Engineer: The target is a bacterial Sel1 repeat family protein: MTRQDFNHLERTAKKLIGDGNVVDAIKIYLFMSDGDASLDAGYLGERLGICYEQLGDLHAAKYWYGRAVEENPEVRLEAAQAYERLSNVGIDHLV
The starting design is an 82-residue minibinder: SLFRKLARKEIEFKLDVLNQRLKIEGVTDPAEIERAKDELRREAEEIKRESKTIGEFKQRIGAAAKEIIDAAIQADRERKNQ

Modelled complex:
Amino acid sequence: MTRQDFNHLERTAKKLIGDGNVVDAIKIYLFMSDGDASLDAGYLGERLGICYEQLGDLHAAKYWYGRAVEENPEVRLEAAQAYERLSNVGIDHLV
Amino acid sequence: SLFRKLARKEIEFKLDVLNQRLKIEGVTDPAEIERAKDELRREAEEIKRESKTIGEFKQRIGAAAKEIIDAAIQADRERKNQ
Repeated sequence: MTRQDFNHLERTAKKLIGDGNVVDAIKIYLFMSDGDASLDAGYLGERLGICYEQLGDLHAAKYWYGRAVEENPEVRLEAAQAYERLSNVGIDHLV
Repeated sequence: SLFRKLARKEIEFKLDVLNQRLKIEGVTDPAEIERAKDELRREAEEIKRESKTIGEFKQRIGAAAKEIIDAAIQADRERKNQ
């Protein structure tokens, strides 16, 4: 994925969130996560965690917050706080 | 070996993303999701045998996952239209 493609998709996802289309934003962020390994420094995981939490899917939210913290614990402080806030939620692989 | 450990971690990640992508796209039948995951596991083992670097492995498993996801979404839409 090119940097221009990443920036375009990110802008689109943020617009969708602003319009209340959180589901469509998740689709974009998941596509971006599949195509990029480490260039986002845990950014996509934090965004996915926020989106899934907004939908009420707390298992998926905790999963993504956990991945965001794993990739960049010093920068992803919101993800770390959210992960701890969800301490009572089990992490099942999303079968 | 380091390659085997990294490949296993990448496979688990790709399976998790595949599962979430199918669900958000409306493919919710657990049997259909499990079939797609099994297909990715099989292709991942073949790619692991053929790949010389973790970078090559990541590129090829990403392409395989995309094809499997797209096919599963399309098959689900065709079943719902019949």
Where do they meet?

Analyst: The binder's first helix lies across a mostly helical surface. Binder Phe13, Val17 and Gln20 surround target Trp64, while binder Arg21 and Ile24 cover a stretch from target Val23 to Leu30. Binder Lys9, Lys14 and Glu25 form salt bridges with target Glu70, Asp34 and Lys27, respectively. All structures and binding changes here are computational predictions, not observations.

Engineer: The starting design is our baseline. What do N19D and I24Y do to it?

Analyst: Asn19 hydrogen-bonds to the backbone of target Leu94, and Ile24 rests against target Val23, Ile26 and Lys27. With both replaced, the modelled interaction gets much weaker, and no reliable pose emerges. Aspartate cannot donate a hydrogen bond as asparagine does, and tyrosine may be too bulky, but either could be responsible.

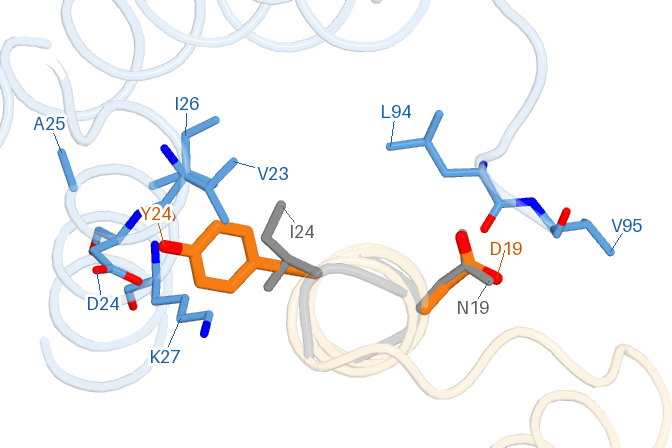
I24Y and N19D overlaid on the earlier pose near target Val23, Ile26, Lys27 and Leu94, with old side chains gray, new ones orange and target residues blue. Here and below, any dashes link polar atoms that lie close in one sampled model; only those that persist from model to model count as bonds in the text.

Engineer: What about F13V with Q20R?

Analyst: Phe13 lies against target Trp64 and Arg67. Gln20 touches target Leu30, Tyr52, Trp64 and Leu94, hydrogen-bonding to both aromatic residues. The pair underperforms badly in silico, leaving the binder's placement uncertain. Arginine may fit glutamine's niche poorly, though its effect cannot be separated from valine's.

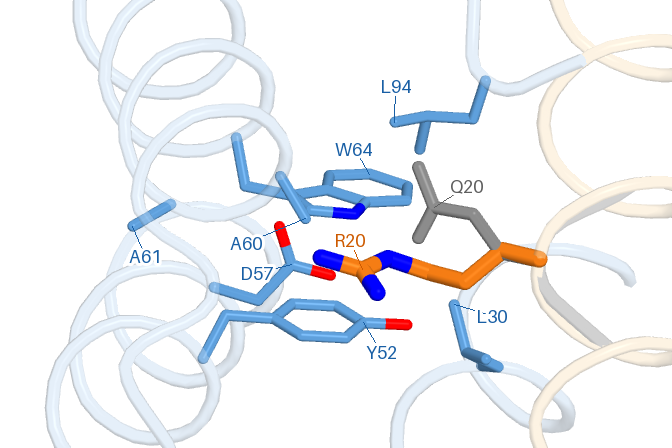
Q20R overlaid on the earlier pose, among target Leu30, Tyr52, Trp64 and Leu94.

Engineer: And R21W alone?

Analyst: Arg21 leans on target Leu30. The modelled interaction becomes far weaker. Tryptophan touches target Leu30 and Phe31, but the binder shifts and its Gln20 loses contact with Leu30. The rigid ring seems to gain its contact at the expense of the helix's seating.

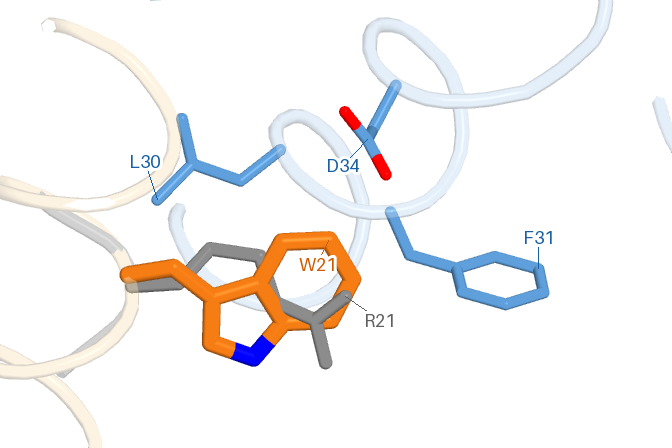
R21W beside target Leu30, Phe31 and Asp34.

Engineer: How does F13W fare?

Analyst: It enlarges the ring lying on target Trp64 and Arg67, and it underperforms by a wide margin in silico. No dependable pose is available to explain why, but aromatic character alone is apparently insufficient here.

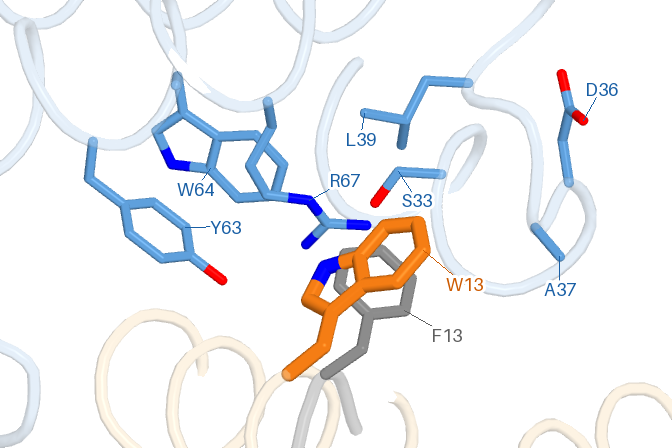
F13W near target Ser33, Leu39, Trp64 and Arg67.

Engineer: Suppose F13I accompanies Q20R.

Analyst: Both original residues contact target Trp64. The modelled interaction is much weaker, with no settled arrangement. Both rounds containing Q20R cast suspicion on arginine, but each also changes position 13.

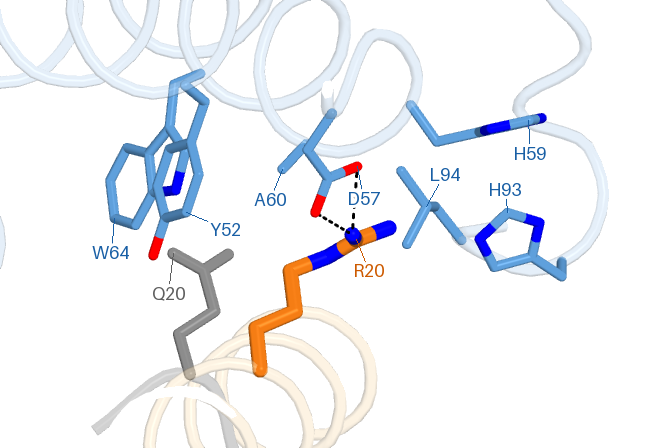
Q20R near target Tyr52, Trp64, His93 and Leu94.

Engineer: What happens with V17N?

Analyst: Val17 sits against target Trp64. This replacement underperforms in silico. Asn17 hydrogen-bonds to target Ser33 and the Leu30 backbone, and binder Phe13 gains contact with target Ser33 and Leu39. These additions probably fail to repay the lost nonpolar contact with Trp64.

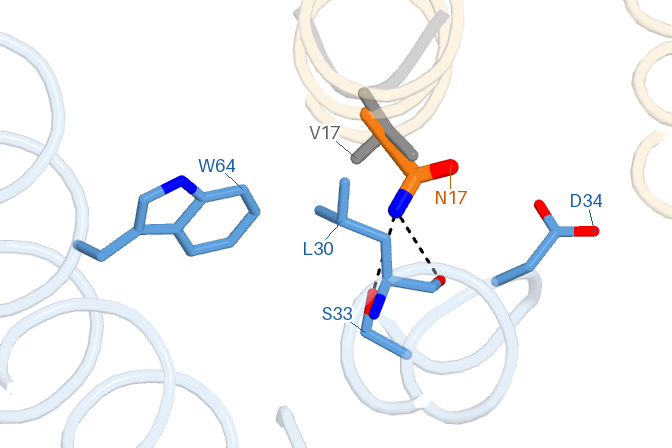
V17N among target Leu30, Ser33, Asp34 and Trp64.

Engineer: And N19F together with K37W?

Analyst: Asn19 bonds to the target's Leu94 backbone, while Lys37, on the binder's second helix, has no lasting target contact. The modelled interaction weakens sharply, and the pose is unresolved. Losing the backbone bond may matter, but no round changes Asn19 alone.

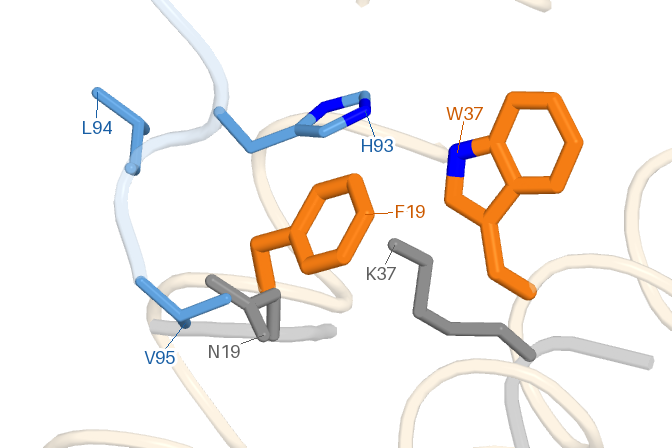
N19F and K37W with target His93, Leu94 and Val95.

Engineer: What comes of K23E and I24P?

Analyst: Lys23 hydrogen-bonds to the backbone of target Val95, and Ile24 covers the patch around target Ile26. The variant heavily underperforms in silico, without a trustworthy pose. Proline could distort the helix, and glutamate cannot donate lysine's hydrogen bond, so both may contribute.

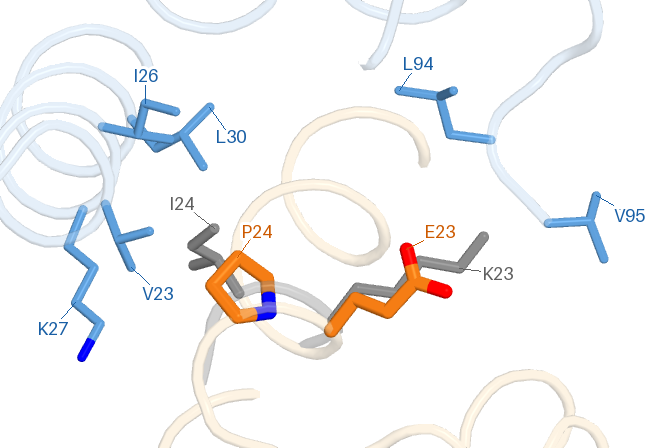
I24P and K23E overlaid on the earlier pose, near target Val23, Ile26, Lys27 and Val95.

Engineer: How about K9S with K23I?

Analyst: Lys9 pairs with target Glu70, and Lys23 reaches the target's Val95 backbone. The modelled interaction gets far weaker, and the binder has no clear placement. Removing polar links at both ends of the contact is a plausible cause.

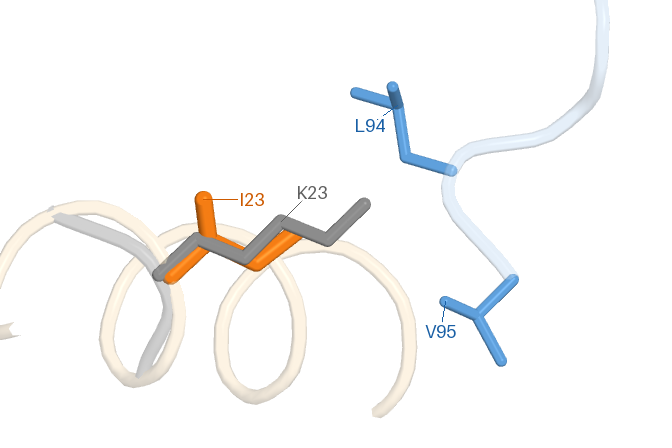
K23I beside target Leu94 and Val95.

Engineer: What does R21E do?

Analyst: It reverses the charge of the arginine resting on target Leu30, and greatly underperforms in silico. The pose is uncertain, though repulsion from nearby target Asp34 is a reasonable guess.

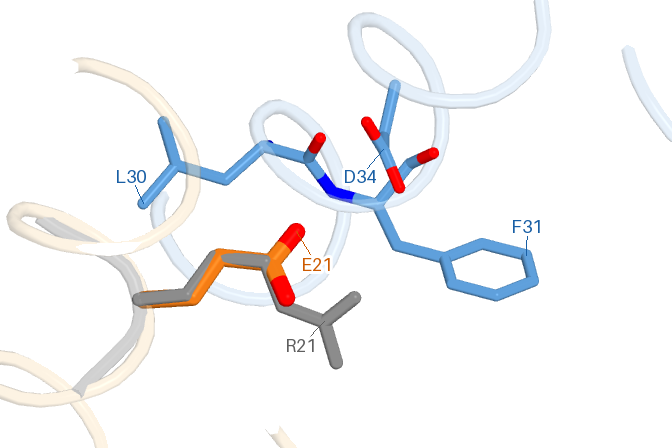
R21E overlaid on the earlier pose, beside target Leu30, Phe31 and Asp34.

Engineer: And D16G?

Analyst: Asp16 lies against target Tyr63 and hydrogen-bonds to it and to target His93. With glycine, the modelled interaction is much weaker and no convincing pose appears. Glycine removes the side chain and tends to loosen helices, and either effect could hurt.

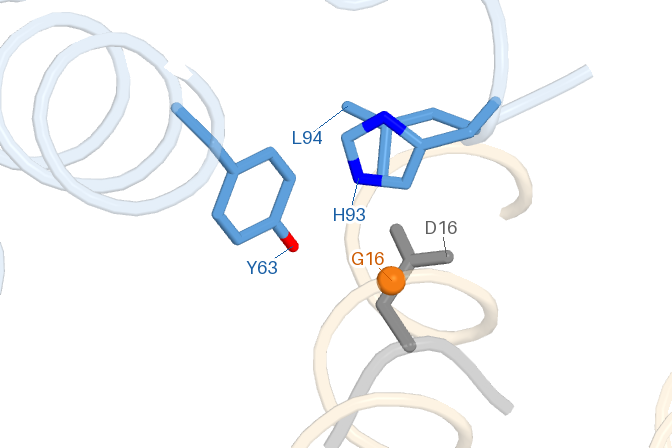
D16G near target Tyr63, His93 and Leu94.

Engineer: What about F13E?

Analyst: An acid replaces the ring on target Trp64 and Arg67. It underperforms severely in silico, with no well-defined complex. Although Arg67 might attract glutamate, nearby target Glu70 and Glu71 may repel it.

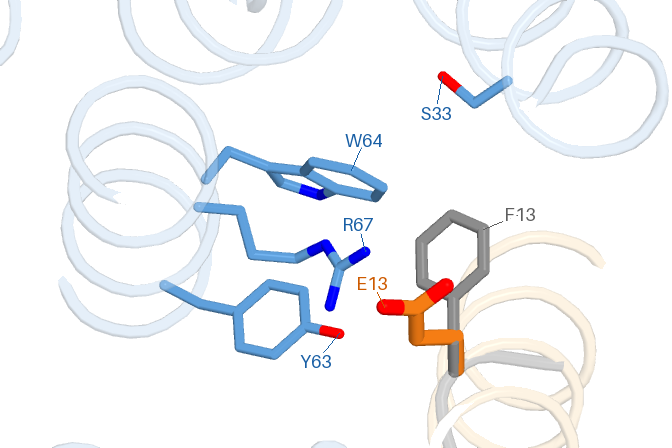
F13E overlaid on the earlier pose, near target Tyr63, Trp64 and Arg67.

Engineer: How do K9S and Q20V fare together?

Analyst: Lys9 bridges to target Glu70, and Gln20 bonds to target Tyr52 and Trp64. The modelled interaction weakens greatly, and the binder cannot be placed reliably. Valine's inability to make those hydrogen bonds may be the cause, but K9S confounds the comparison.

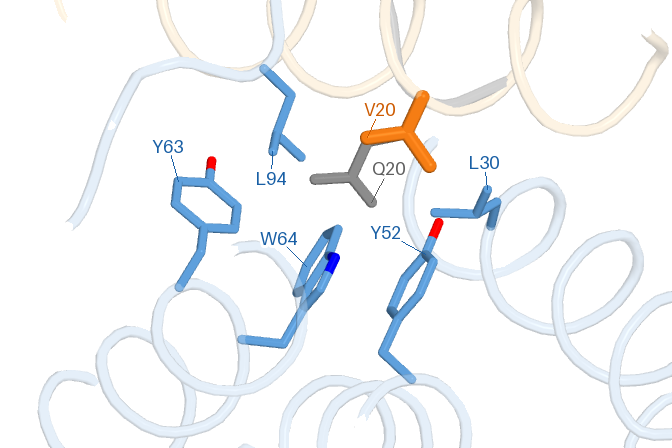
Q20V overlaid on the earlier pose, among target Leu30, Tyr52, Trp64 and Leu94.

Engineer: And F13K?

Analyst: This again removes the ring from target Trp64 and Arg67. It outperforms the starting design in silico and becomes the baseline. Lys13 lies against Arg67, despite their like charges, and forms salt bridges with target Glu70 and Glu71. A long, positive side chain probably suits this acidic neighborhood in a way that valine, isoleucine, tryptophan and glutamate cannot.

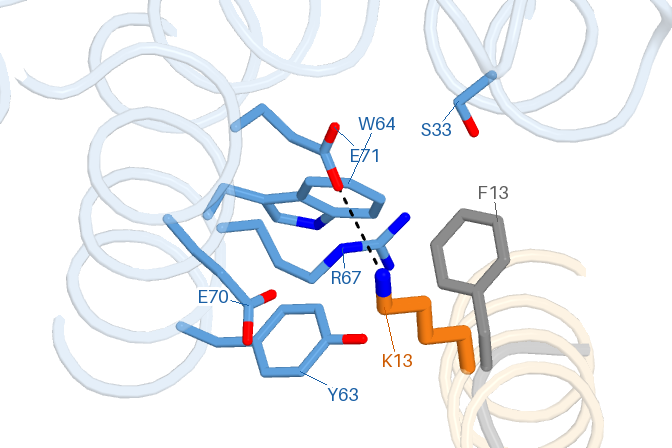
F13K with target Trp64, Arg67, Glu70 and Glu71.

Engineer: On that baseline, what do D16I and I24V do?

Analyst: Asp16 now touches and hydrogen-bonds to target Tyr63, while Ile24 still meets target Val23, Ile26 and Lys27. The modelled interaction gets stronger, so both replacements carry forward. Ile16 nestles against target Tyr63, Leu94 and Val95, and Val24 keeps isoleucine's contacts. Binder Glu12 gains contact with Val95, while Lys13 loses its bridge to target Glu71. Broader nonpolar contact at position 16, which glycine cannot offer, is a likely reason, though neither replacement is tested alone.

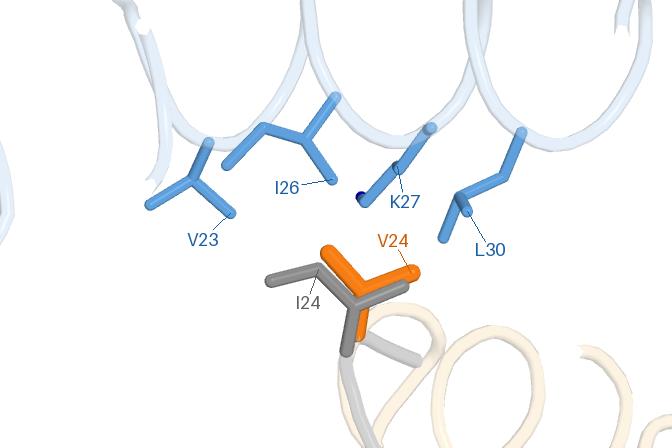
I24V beside target Val23, Ile26, Lys27 and Leu30.

Engineer: What does R21W do in this setting?

Analyst: Here Arg21 touches target Leu30 and Phe31 and forms a salt bridge with target Asp34. The variant underperforms the baseline by a large margin in silico. Trp21 contacts target Lys27 and Leu30, without the bridge. Binder Lys9 takes over target Glu70 from Lys13, and binder Lys13 and Lys37 gain hydrogen bonds to the target backbone. However, binder Val24 loses its packing against target Ile26, as does Glu25 against Lys27. The lost charge and disturbed packing probably outweigh the gains.

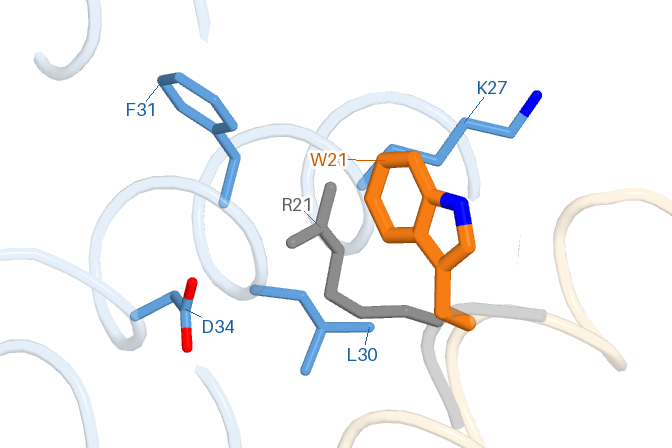
R21W among target Lys27, Leu30, Phe31 and Asp34.

Engineer: And R21K?

Analyst: It replaces the same arginine, next to target Leu30, Phe31 and Asp34. The modelled interaction gets stronger, and this becomes the baseline. Lys21 keeps the Leu30 contact and Asp34 bridge but leaves Phe31. Binder Lys13 and Lys14 lose their bridges to target Glu70 and Asp34, and Gln20 no longer touches Leu30. A flexible, positive side chain seems to suit the position, but the contacts do not explain lysine's advantage over arginine.

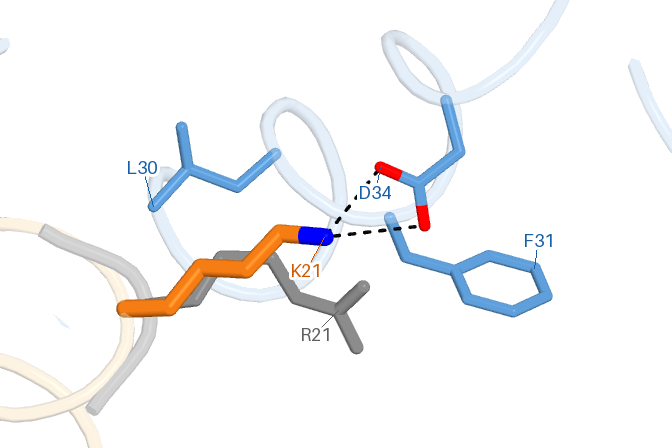
R21K beside target Leu30, Phe31 and Asp34.

Engineer: Which design comes out best overall?

Analyst: The one carrying F13K, D16I, R21K and I24V, which far outperforms the start in silico and has a confidently predicted interface: SLFRKLARKEIEKKLIVLNQKLKVEGVTDPAEIERAKDELRREAEEIKRESKTIGEFKQRIGAAAKEIIDAAIQADRERKNQ

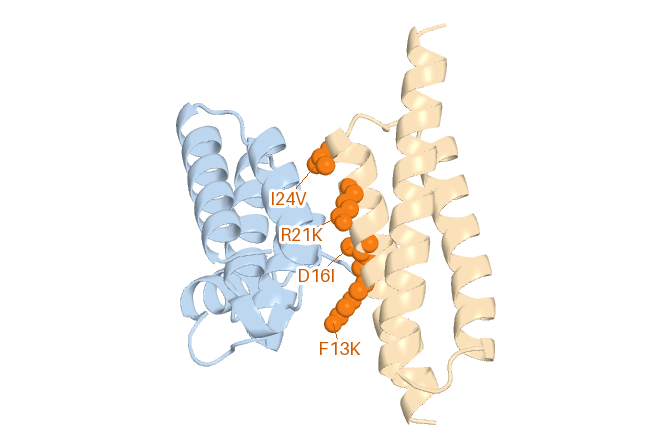
The final complex, with the target pale blue, the binder pale orange and the side chains from F13K, D16I, R21K and I24V as orange spheres.

Engineer: So what does this target want from a binder?

Analyst: The predictions favor an intact helix centered on target Trp64, with nonpolar Val17 against the ring and Gln20 hydrogen-bonding to it and to target Tyr52. On either side, they favor branched nonpolar residues, introduced together: Ile16 against target Tyr63, Leu94 and Val95, and Val24, which in the final complex touches only target Lys27. Binder Glu12 and Glu25 add contacts with Val95 and Lys27, respectively.

At binder position 21, they favor a flexible, positive side chain that can lie on target Leu30 and reach Asp34. Lysine is also preferred at 13, although its salt bridges do not persist and it ends up simply near target Arg67, so its role is uncertain.

The predictions disfavor tryptophan or glutamate at 13 and 21, glycine at 16 and asparagine at 17. More tentatively, because these come only in pairs, they argue against tyrosine or proline at 24 and against replacing binder Lys9, Asn19, Gln20 or Lys23.